Side-chain variants of a minibinder against Q9YDZ1

The starting design was a 95-residue helical minibinder that lay with helices 1 and 3 against its target, the protein with UniProt accession Q9YDZ1. All structures and outcomes described here were computed, and none was measured.

Target sequence: MVQGLPGEFEDYLYRVIASLYRYAERLVVVDYPSSPTRRSIDLIVSLPGSRVVLIKAIYDASLISKKEVEELSAVANSLGVSAVIIAERMGREDLLTGVVYDRYGVNMVNLETFENFVSGREEVYVTRYKDIYTVSISSEKLREKRLEKGLSLGHLAYMLKTSRKSIYEYERGVMSPSVEKAEKLVDILGEEILEPIDILTSPRKPVSKRDFDKPEEALVGEKLLELGFKVSHAKRTVVDLVAGRSGEEGVGSRIMIVVKRSREGRERMMSRIMKGVKMGSILSSSLYAVVNREEKSLIKDIDYTKTIVKDVREFINDVSRGRVEENEE

Starting binder sequence: SPEELEEAIERDTEASRIVVRAVEREDQGRLEEAMEKYREAVRILEEVLKELEKVLPRIDSEEEREYVENVIEFLRESIELVLEFVEELEKQRGE

On binder helix 1, Val19, Val20 and Val23 covered target Leu219, Lys223, Arg313 and Ile316, with salt bridges around them. On helix 3, Phe74 and Leu81 rested near target Pro215, and Phe85 leaned on target Arg313. Each variant was compared with the baseline, the best design up to that point.

(1) Val20Phe, on helix 1, came out far behind the starting design in the prediction. The valine had nestled against target Lys223 and Ile316, whereas the variant could not be placed reliably. The rigid ring was probably too bulky for that space.

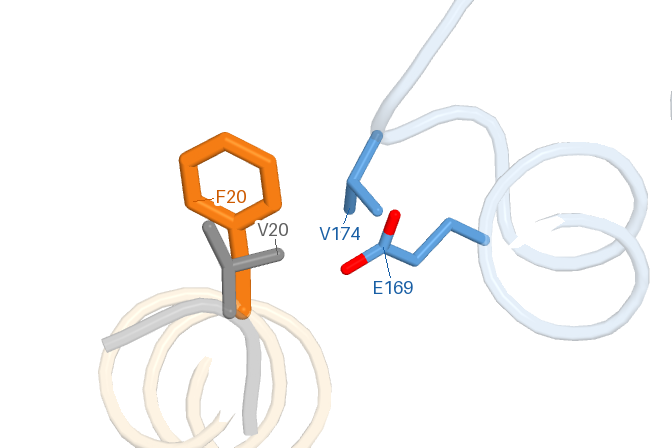
Val20Phe, with the old binder laid onto the new pose, showing the old side chain in gray, the new one in orange, and target Glu169 and Val174 in blue. These views use one predicted model apiece and draw its polar contacts as dashes; some don't hold up in repeat predictions, and the text doesn't count them.

(2) Val20Ile came out ahead in the prediction and became the baseline. Isoleucine kept the contacts with target Lys223 and Ile316 and also reached Glu222, although binder Asp27 lost its hydrogen bond to target Asn317. An extra carbon plausibly filled the space better without the bulk of a ring.

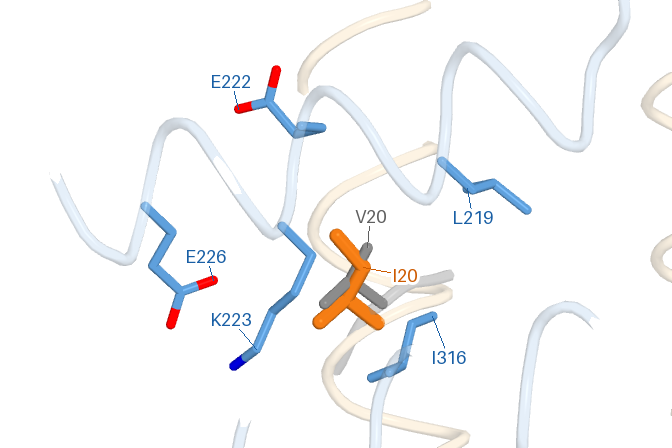
Val20Ile among target Leu219, Glu222, Lys223, Glu226 and Ile316.

(3) With Val23Arg, on helix 1, the prediction fell far behind the baseline. Val23 had sat against target Arg313 and Ile316, and the variant had no dependable pose. A long, positive side chain was likely a poor match for a nonpolar contact beside another arginine.

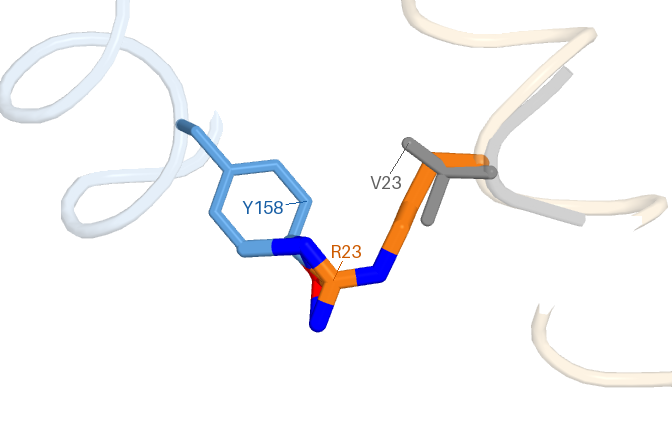
Val23Arg and target Tyr158, with the old binder superimposed on the new pose.

(4) Asp27Trp, a turn further along, came out far behind. Aspartate had touched target Asn317 and formed a salt bridge with Arg321. Tryptophan instead spread over target Arg313, Glu314 and Asn317 and hydrogen-bonded to the Arg313 backbone. Meanwhile, binder Arg17 lost its packing against target Glu222, and binder Arg21 its salt bridge to target Glu226, suggesting that accommodating the ring disturbed the rest of the helix.

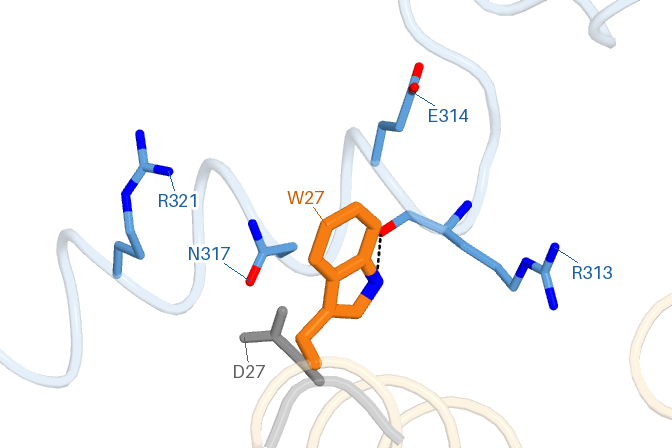
Asp27Trp with target Arg313, Glu314, Asn317 and Arg321.

(5) The prediction put Glu26Met, also on helix 1, far behind the baseline. Glutamate had paired with target Arg313, and no convincing placement emerged for the variant. Methionine has similar reach but no charge, so the salt bridge appeared to matter.

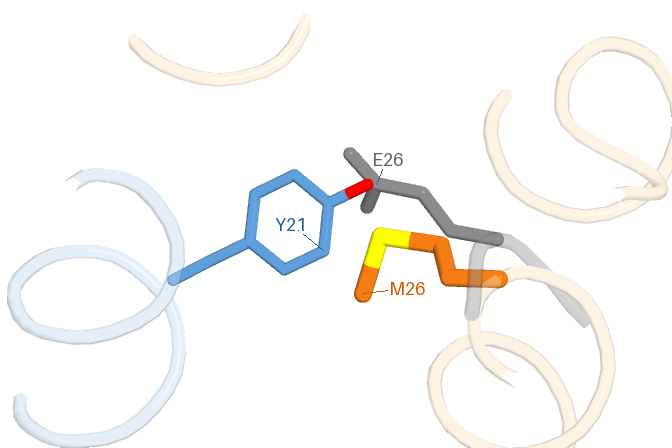
Glu26Met and target Tyr21, with the old binder laid onto the new pose.

(6) Phe85Trp, on helix 3, finished far behind. The phenyl ring had lain against target Arg313, whereas the variant's position on the target was uncertain. The larger indole may not have fitted there.

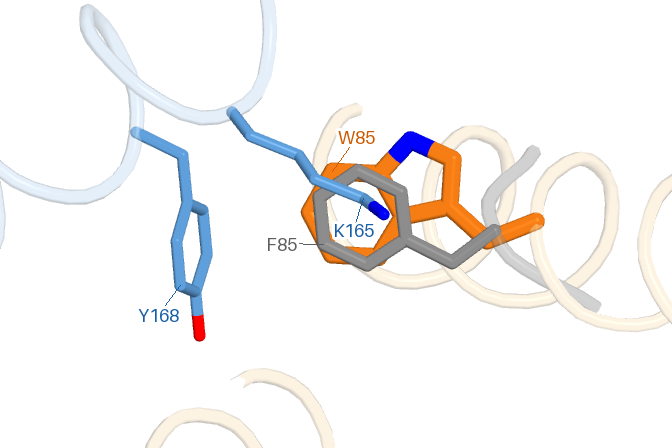
Phe85Trp with target Lys165 and Tyr168, the old binder overlaid on the new pose.

(7) Thr13Glu, on helix 1, came out far behind in the prediction. Threonine had only grazed target Glu222, yet the variant had no reliable pose. Losing so light a contact hardly explained this, though repulsion between the glutamates was a possible cause.

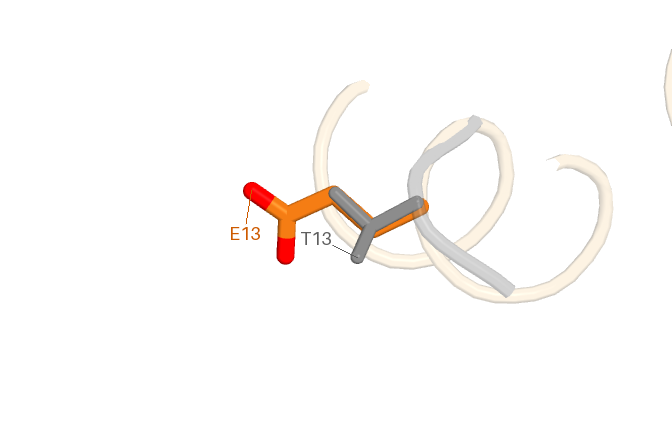
Thr13Glu, with the old binder laid onto the new pose and no target residue near enough to draw.

(8) Asp27Thr moved the design far ahead in the prediction and joined Val20Ile in the baseline. Threonine gave up the salt bridge to target Arg321 but stayed against Asn317 and restored the hydrogen bond to it. Since tryptophan had also lost that bridge, the difference seemed to lie in offering Asn317 a compact polar partner.

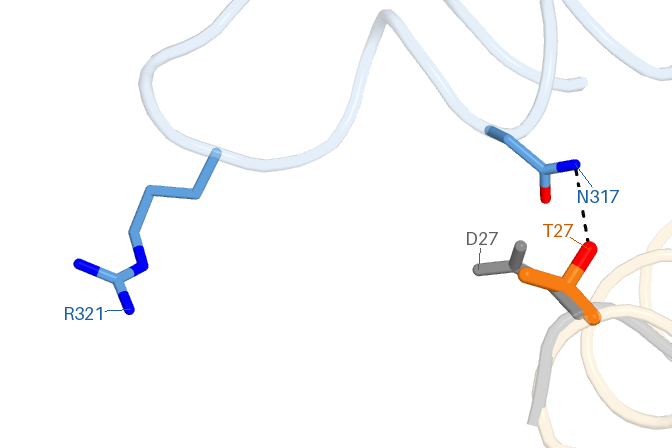
Asp27Thr beside target Asn317 and Arg321.

(9) Together, Val82Phe and Phe85Tyr on helix 3 came out about level with the baseline and were not kept. Val82 had made no steady contact, while phenylalanine reached target Leu219, and tyrosine preserved the packing against target Arg313. Elsewhere, binder Glu64 gained a salt bridge to target Lys209 and binder Glu24 lost its bridge to target Lys223, so gains and losses may have cancelled.

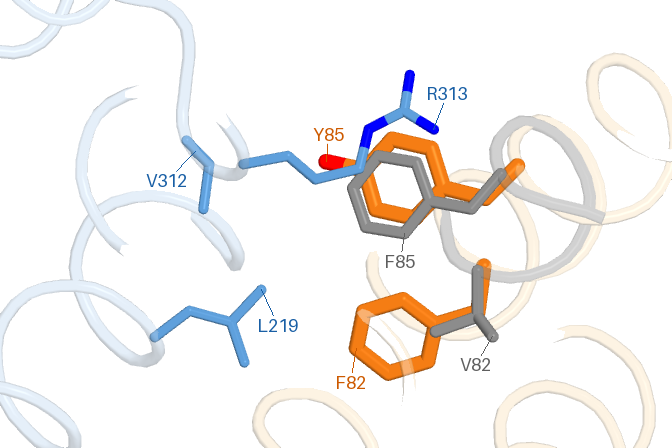
Val82Phe and Phe85Tyr with target Leu219, Val312 and Arg313.

(10) Thr13Lys left the prediction essentially unchanged, and the baseline stood. In this baseline, threonine hydrogen-bonded to target Arg210, whereas lysine merely brushed Arg210 and Glu222. The position seemed to accept positive charge more readily than negative, although glutamate had been tried on an earlier baseline.

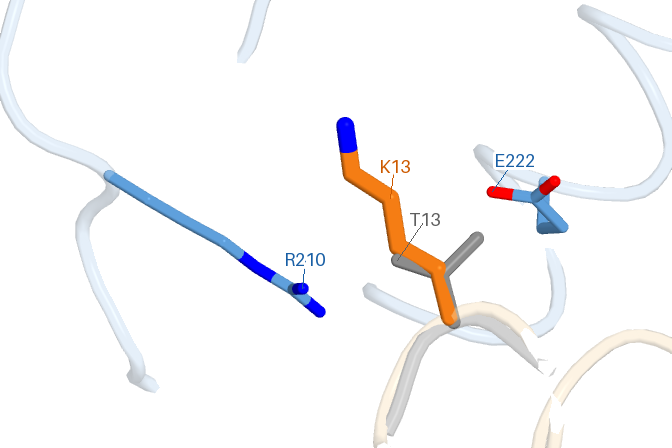
Thr13Lys near target Arg210 and Glu222.

(11) The variant combining Val23Gln and Val82Phe came out far behind. Glutamine retained valine's contacts with target Arg313 and Ile316 and added a hydrogen bond to the Arg313 backbone, while Phe82 again met target Leu219. However, binder Ser16 and Arg17 no longer packed against target Glu222. A cost for polarity at position 23 would agree with the arginine result, but neither mutation was tested alone.

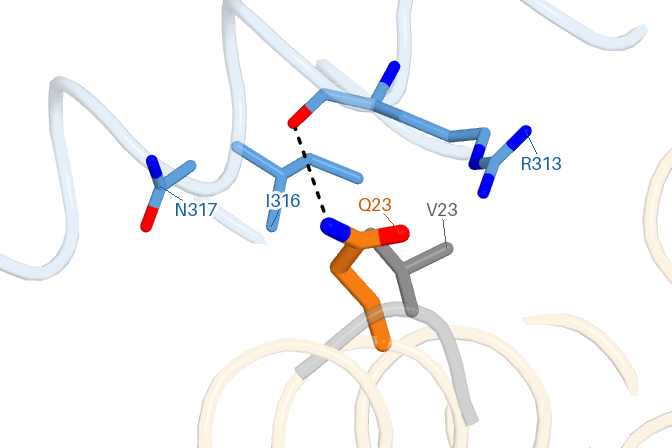
Val23Gln with target Arg313, Ile316 and Asn317.

(12) Asp12Ile on helix 1, paired with Val82Tyr on helix 3, edged slightly ahead in the prediction, and both entered the baseline. Position 12 exchanged a salt bridge to target Arg210 for nonpolar contact with Phe212 and Pro215. The tyrosine hydrogen-bonded to target Glu216, which a valine or phenylalanine side chain could not do. The pose shifted, with binder Glu10 now pairing with target Arg210 and binder Ile20 leaving target Ile316. The small gain could not be assigned to either mutation.

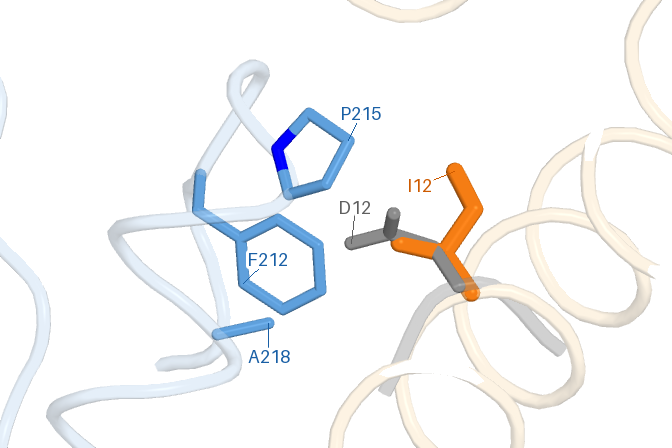
Asp12Ile with target Phe212, Pro215 and Ala218, the old binder superimposed on the new pose.

(13) Arg17Asn with Phe85Glu dropped far behind the baseline. Arg17, on helix 1, had packed and paired with target Glu222, whereas the shorter, neutral asparagine scarcely reached Glu222 or Glu226. Glu85 replaced aromatic packing against target Val312 and Arg313 with a salt bridge to Arg313, and the binder shifted. Either loss, or both, could have been responsible.

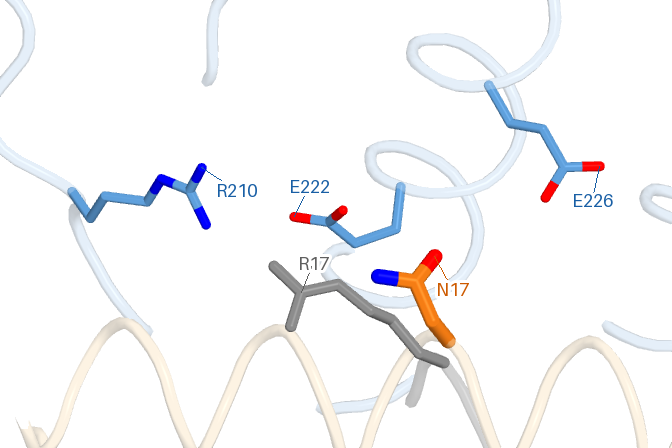
Arg17Asn with target Arg210, Glu222 and Glu226.

(14) Asn70Arg, on helix 3, came out roughly even in the prediction and was not carried forward. Both side chains lay against target Asp213 and Ser262. Arginine traded the hydrogen bond to Ser262 for a salt bridge to Asp213, but also approached the positive target Lys235, which perhaps offset any benefit.

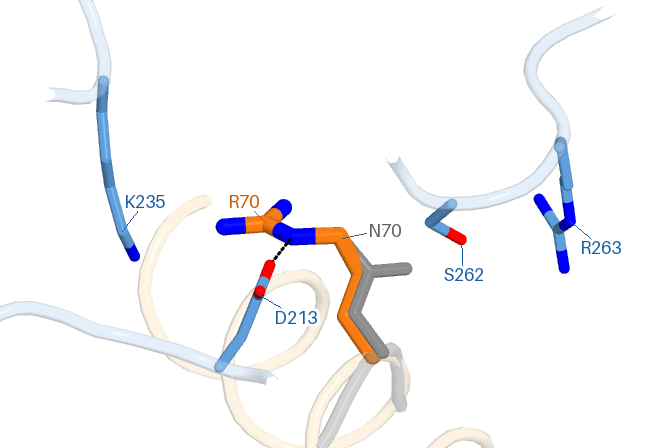
Asn70Arg among target Asp213, Lys235, Ser262 and Arg263.

The best design was variant 12, carrying Asp12Ile, Val20Ile, Asp27Thr and Val82Tyr. It came out far ahead of the start, with a confidently predicted interface.

Final binder sequence: SPEELEEAIERITEASRIVIRAVERETQGRLEEAMEKYREAVRILEEVLKELEKVLPRIDSEEEREYVENVIEFLRESIELYLEFVEELEKQRGE

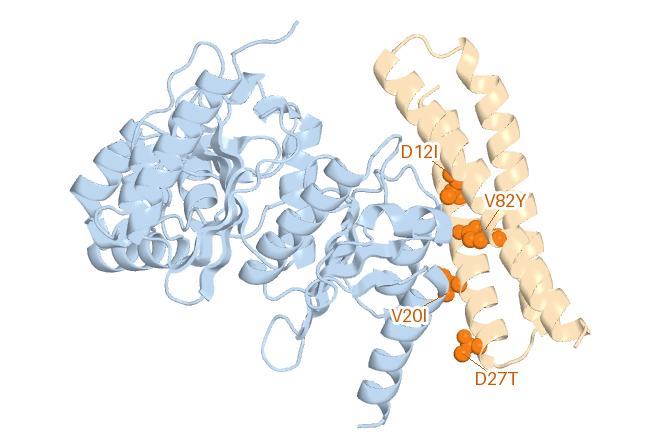
The final complex, with the target pale blue, the binder pale orange and the side chains that differ from the start as orange spheres.

Overall, the predictions favored a binder with medium-sized, branched nonpolar residues, Ile20 and Val23, on the target surface spanning Leu219, Lys223, Arg313 and Ile316. Around these, they favored a small hydrogen-bonding residue at binder position 27 for target Asn317, and an acid at 26 and a phenylalanine-sized ring at 85 for target Arg313. Support was less direct for binder Arg17 facing target Glu222, Ile12 facing target Phe212 and Pro215, and Tyr82 facing target Glu216, because these positions changed only in pairs. The predictions disfavored phenylalanine at binder position 20, tryptophan at 27 or 85, glutamate at 13, methionine at 26, and arginine, or possibly other polar residues, at 23. New local contacts were no assurance of a better prediction when helix 1 lost packing against target Glu222.